Side-chain recognition in a minibinder for RpoS

Target, the bacterial RNA polymerase sigma factor RpoS (possibly a single domain): MKQSIVKWLFELNAKQREVLARRFGLLGYEAATLEDVGREIGLTRERVRQIQVEGLRRLREILQTQGLNIEALFREEVSICQKGQSQARLAFFLLVHGTC

Starting design, a 77-residue minibinder: PSEAMKRRVREVVAEEYRNLKDSGLSDDILREHLEDAFDFYVNLIRPPPVPEEEFRELWKEADRLIDKLIEEYRANQ

A model of the two together, with the target as the first chain:
Amino acid sequence: MKQSIVKWLFELNAKQREVLARRFGLLGYEAATLEDVGREIGLTRERVRQIQVEGLRRLREILQTQGLNIEALFREEVSICQKGQSQARLAFFLLVHGTC
Amino acid sequence: PSEAMKRRVREVVAEEYRNLKDSGLSDDILREHLEDAFDFYVNLIRPPPVPEEEFRELWKEADRLIDKLIEEYRANQ
């Protein structure tokens, strides 16, 4: 069983889960900007960004309790990142969907 | 926040910029990617948690660099 953080999204509160899912195209959503997400759920861009930050912090806590070395996983994925690819988004996508 | 941490944050943002600056993105989209790089690094990737006061100071540091990079990006369009 590949370890995917999608199951851990359900450990987040509903706002955190919805924001991350909409931002990064998970759980059936199409990826959207902070401003677009705010328009859809009735919040300012900055409030959406704050909820994103809260969700990321919670995910770190969850992943650390699972014994995952998140920084090492990020470095490994960055090493295969090609020019024109967002390193942060690629690393997050690979963590969400498990190994390549 | 330590000077080493500020340098690390700037490196993370600058690396994202170098990866994306030639990809034909609008300046608004590029800015969001740079902001995400900061958010992801400080809040998800970096092992030690960052206290909220330190996070706000690091964000100010990142925001200043992002502004400079976007200004440079616009000048090269």

The target site is mostly helical. Arg23, Arg45, Arg49, Arg57, Arg60 and Arg89 supply positive charge, while Phe24, Val53, Leu56, Leu59, Phe74 and Phe92 offer nonpolar surface. A loop runs from Cys81 to Ser86. The binder lays helix 2 across the site, with further contacts from helices 1 and 3.

All structures and outcomes here are computational predictions, untested by experiment. Each variant is compared with the template, the best design so far, which is initially the starting design.

1. Asn19Gln, in helix 1, is expected to reduce affinity sharply. Binder Asn19 packs against target Gln87 and makes a backbone-to-backbone hydrogen bond with target Gly84. Glutamine keeps the amide on a longer, more flexible arm that may fit poorly, but the variant has no reliable placement to show this.

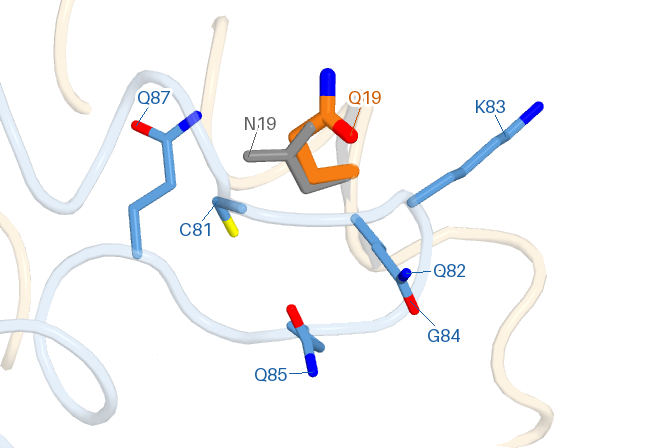
Asn19Gln, overlaid on the template's pose near target Lys83, Gly84 and Gln87, with the old side chain gray, the new one orange and target residues blue. Throughout, dashed lines are the polar contacts of just the one model drawn; only those that persist from model to model count as bonds in the text.

2. Asn43Trp, in helix 2, underperforms badly in silico. Binder Asn43 rests against target Arg57 and hydrogen-bonds to it, while its backbone bonds to target Arg60. No dependable complex emerges with tryptophan, whose bulky ring probably cannot replace a small polar group here.

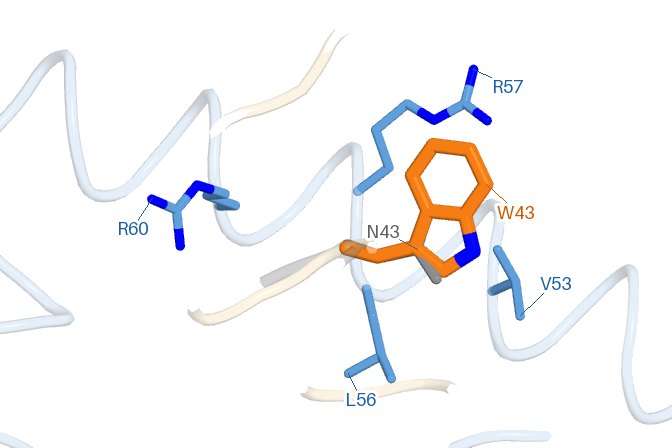
Asn43Trp beside target Val53, Leu56, Arg57 and Arg60.

3. Glu32Tyr + Trp59Thr gives a large predicted loss. Glu32, in binder helix 2, forms a salt bridge with target Arg23 and a hydrogen bond to the backbone of target Leu34. Trp59, in binder helix 3, lies against target Arg49. The swaps remove a charge and a broad ring, and either could explain why docking becomes uncertain.

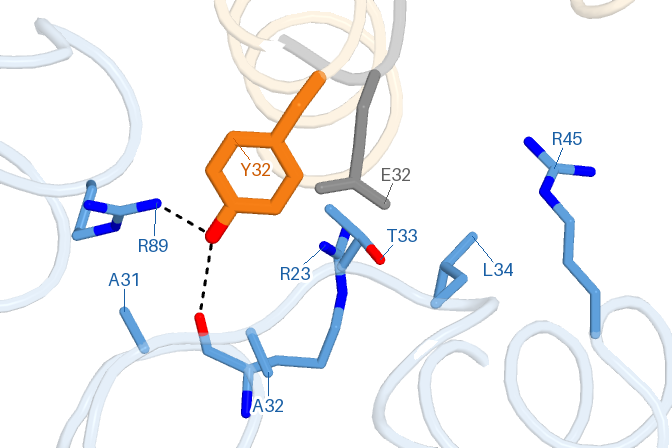
Glu32Tyr with target Arg23, Thr33, Leu34 and Arg45.

4. Asp39Leu, in helix 2, is expected to weaken binding greatly. Binder Asp39 pairs with target Arg49, hydrogen-bonds to Gln52 and touches Val53. Leucine could offer only the nonpolar contact, and the variant finds no convincing pose, suggesting that the polar bonds matter.

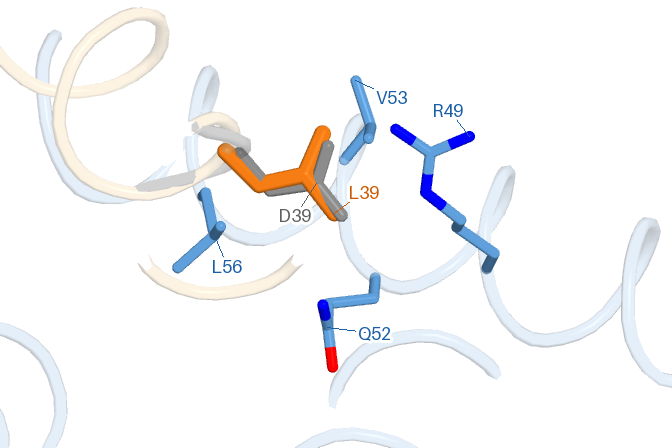
Asp39Leu, superimposed on the template's pose near target Arg49, Gln52 and Val53.

5. Phe40Lys + Glu52Asp brings a steep predicted loss, leaving the binder's position unresolved. Phe40, in binder helix 2, nestles among target Phe24, Leu56, Ala88 and Phe92, where a lysine charge would probably be costly. However, shortening Glu52 in binder helix 3 could also strain its salt bridge with target Arg57.

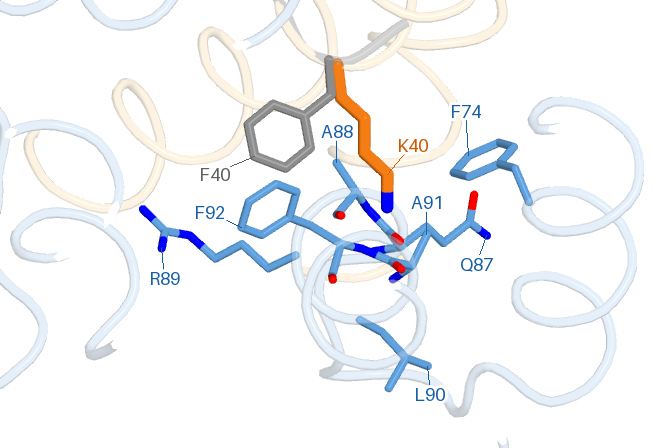
Phe40Lys, overlaid on the template's pose near target Phe74, Ala88 and Phe92.

6. Phe40Tyr + Ile45Phe underperforms by a wide margin in silico. The first swap adds a hydroxyl in that nonpolar patch. The second enlarges binder Ile45, which packs against target Glu71 and Phe74 from the end of helix 2. Crowding is plausible at either position, but no trustworthy complex is obtained and the effects cannot be separated.

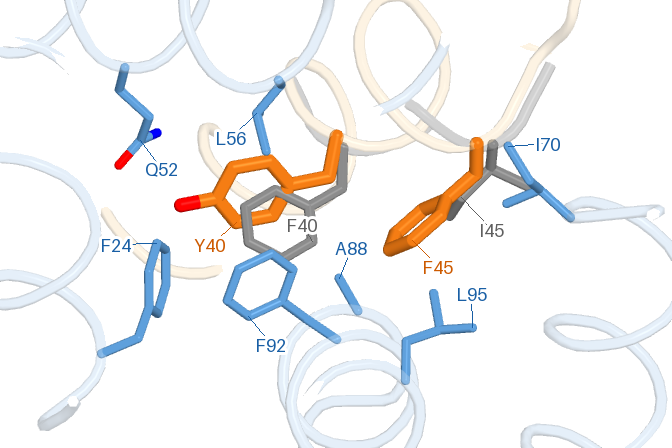
Phe40Tyr + Ile45Phe, placed on the template's pose with target Phe24, Leu56, Ala88 and Phe92.

7. Arg46Ala, in the loop after helix 2, is expected to enhance affinity and becomes the template. The backbone hydrogen bond to target Arg60 survives. Binder Pro49 now packs against Arg60, while binder Pro47 loses its backbone bond to target Gln64. Removing a long, positive side chain near Arg60 may ease repulsion and let the loop settle.

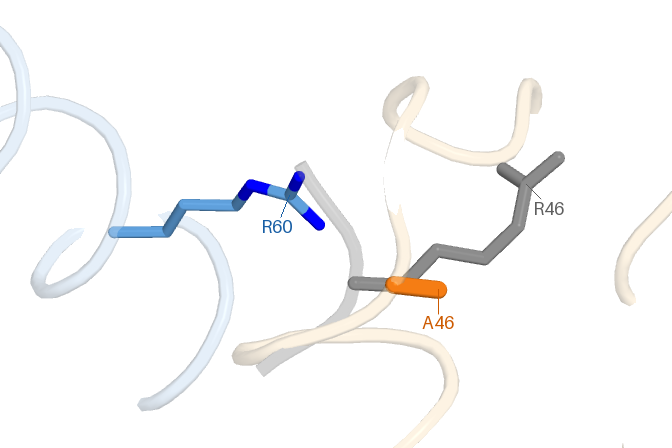
Arg46Ala next to target Arg60.

8. Glu35Pro + Val42Pro, both in helix 2, produces a heavy predicted loss. Binder Glu35 forms salt bridges with target Arg45 and Arg49, whereas binder Val42 only grazes target Arg60. Proline lacks the amide hydrogen a helix needs, so distortion and lost charge may both underlie the failure to dock reliably.

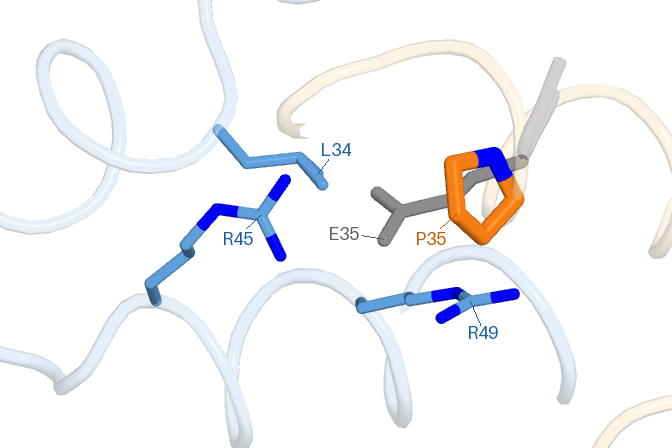
Glu35Pro, laid over the template's pose near target Leu34, Arg45 and Arg49.

9. Leu44Glu + Val50Asn is expected to reduce affinity severely, and no credible arrangement is found. Leu44, in binder helix 2, packs against target Leu56, Leu59, Arg60 and Phe92. Val50, in the binder loop, has no lasting target contact. Burying a carboxylate is the likelier cause, though this pair does not isolate it.

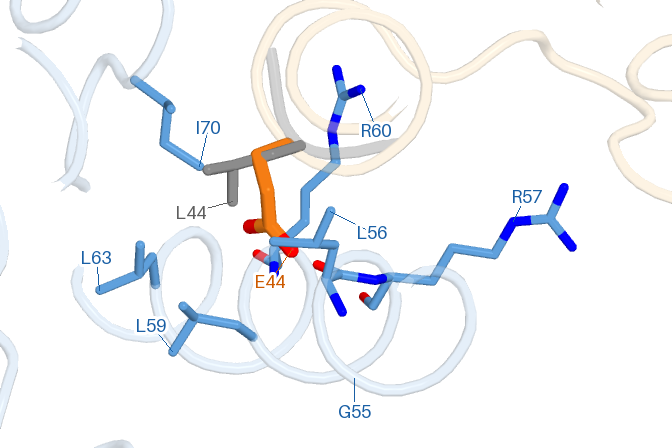
Leu44Glu, superimposed on the template's pose near target Leu56, Leu59 and Arg60.

10. Asp27Glu, in helix 2, leaves predicted affinity essentially unchanged, and the template stands. Neither acid engages the target consistently, which probably explains the tolerance. Binder His33 gains packing against target Ser86 without evident benefit.

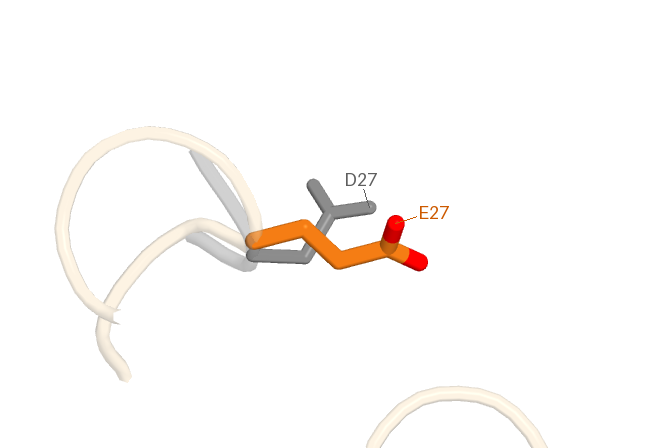
Asp27Glu, with no target residue near enough to draw.

11. Glu32Gln + Asp39Tyr strongly underperforms in silico. Binder Gln32 retains the contacts with target Thr33 and Leu34 but loses the template's salt bridges to target Arg23 and Arg45. Binder Tyr39 trades its salt bridge with target Arg49 for a hydrogen bond and packing, and no longer bonds to target Gln52. Binder Glu35 and Asp36 also lose their pairings with target Arg49 and Arg89, respectively. A few new contacts elsewhere apparently cannot offset the weakened charge network.

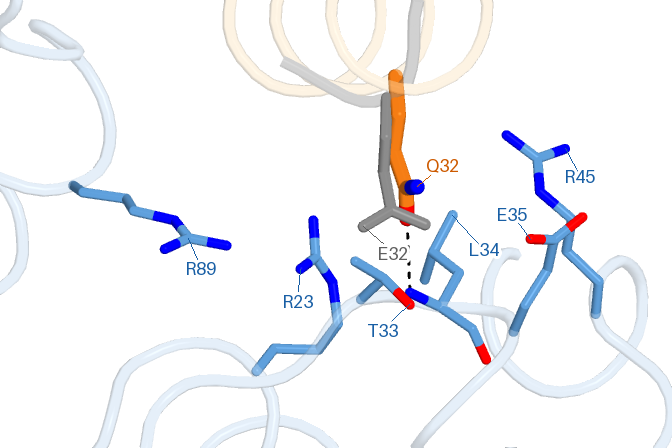
Glu32Gln among target Arg23, Thr33, Leu34 and Arg45.

12. Asn19Gln + Ile45Asp gives a large predicted loss, with no well-defined complex. Aspartate would put a charge where binder Ile45 meets target Phe74 and the like-charged Glu71. Since Asn19Gln is already damaging alone, the aspartate's own effect is unknown.

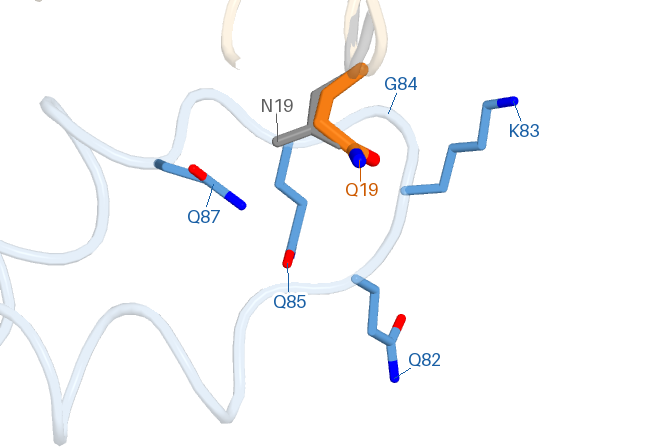
Asn19Gln, overlaid on the template's pose near target Gly84, Gln85 and Gln87.

13. Glu32Asp performs on a par with the template in silico and is not retained. The shorter binder acid gives up target Arg23 and Thr33 but keeps the Arg45 salt bridge and the Leu34 contacts. Elsewhere, binder Asp22 gains a salt bridge with target Lys83, while binder Leu44 loses packing on target Leu56 and Phe92. Keeping the charge seems to matter more at position 32 than keeping the length.

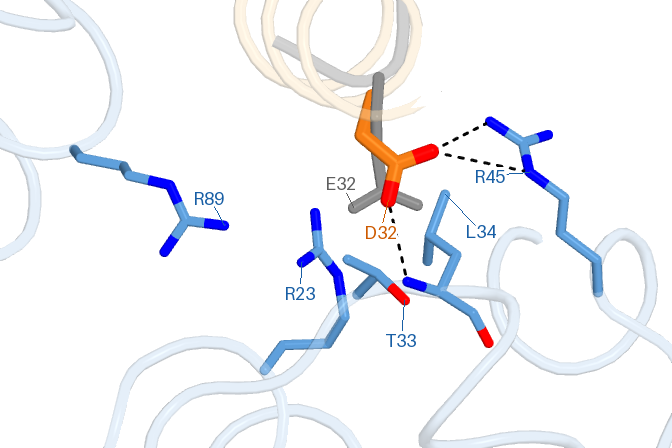
Glu32Asp with target Arg23, Leu34 and Arg45.

14. Glu32Leu is expected to reduce affinity greatly. Binder Leu32 touches only target Thr33, forfeiting the salt bridges and the bond to the Leu34 backbone. Binder Glu35 also disengages from target Arg49, and binder Asp39 from target Val53. Set beside the tolerated aspartate, this single swap points to a need for a carboxylate.

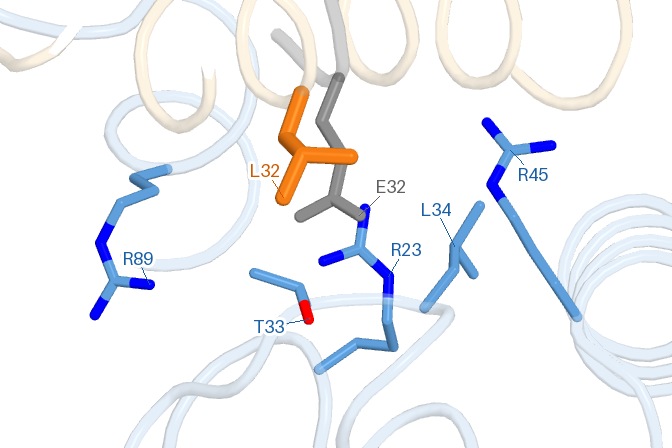
Glu32Leu beside target Arg23, Thr33, Leu34 and Arg45.

15. Ala46Asp is neutral in silico, so alanine stays. Binder Asp46 lies against target Glu71, a like charge, and the backbone bond to target Arg60 passes to binder Leu44 and Ile45. Binder Pro47 replaces Pro49 against Arg60. The loop seems able to adjust, with gains and losses roughly cancelling.

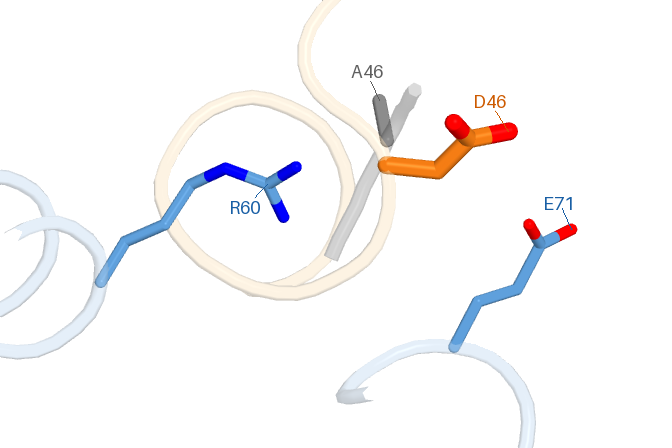
Ala46Asp with target Arg60 and Glu71.

16. Asn19His + Phe40Ile outperforms the template in silico and replaces it. Binder His19 preserves the contacts with target Gly84 and Gln87 and adds a hydrogen bond to Gln87. Binder Ile40 keeps target Phe24 and Ala88 but exchanges Leu56 and Phe92 for Phe74. Binder Glu16 also gains a bond to the backbone of target Ala88. The rigid imidazole may present its polar atoms better than glutamine does, and isoleucine keeps the patch nonpolar, but neither swap can be credited alone.

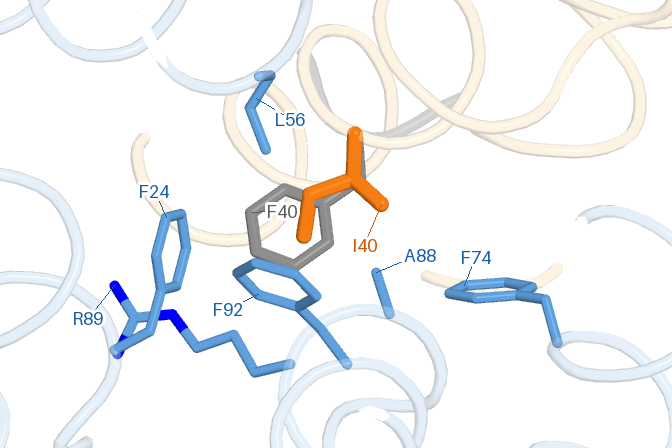
Phe40Ile among target Phe24, Leu56, Phe74, Ala88 and Phe92.

17. Leu44Asp causes a large predicted loss, and the binder no longer docks convincingly. A short, charged side chain replaces the leucine that packs against target Leu56, Leu59, Arg60 and Phe92. Together with the glutamate variant, this suggests that the nearby arginine cannot compensate for putting an acid on nonpolar surface.

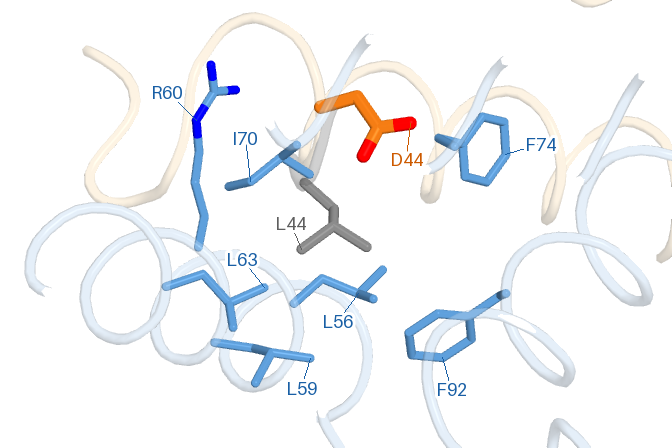
Leu44Asp, laid over the template's pose near target Leu56, Leu59, Arg60 and Phe92.

The best design is variant 16, carrying Asn19His + Phe40Ile + Arg46Ala. It has a confidently modelled interface and a large predicted gain over the starting design.

Final sequence: PSEAMKRRVREVVAEEYRHLKDSGLSDDILREHLEDAFDIYVNLIAPPPVPEEEFRELWKEADRLIDKLIEEYRANQ

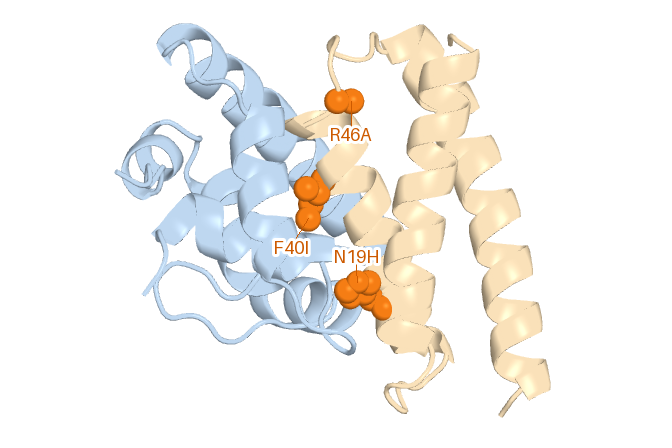
The whole final complex, with the target pale blue, the binder pale orange and side chains that differ from the start as orange spheres.

The predictions favor a helix 2 that begins its interface with acids and ends it with nonpolar side chains. Binder positions 32 (Glu or Asp) and 39 (Asp) favor carboxylates facing target Arg23, Arg45 and Arg49. Binder Glu35 and Asp36 extend that network, though neither is tested alone. Binder Ile40, Leu44 and Ile45 cover the patch formed by target Phe24, Leu56, Leu59, Phe74 and Phe92, with the clearest evidence for keeping Leu44.

Around this core, the predictions favor small, polar Asn43 against target Arg57, alanine or aspartate over arginine at binder position 46, and His19, in combination with Ile40, beside target Gln87. They argue against neutralizing the interface acids, placing charge in the nonpolar patch, and using tryptophan at position 43 or glutamine at 19. Prolines within helix 2 also look best avoided.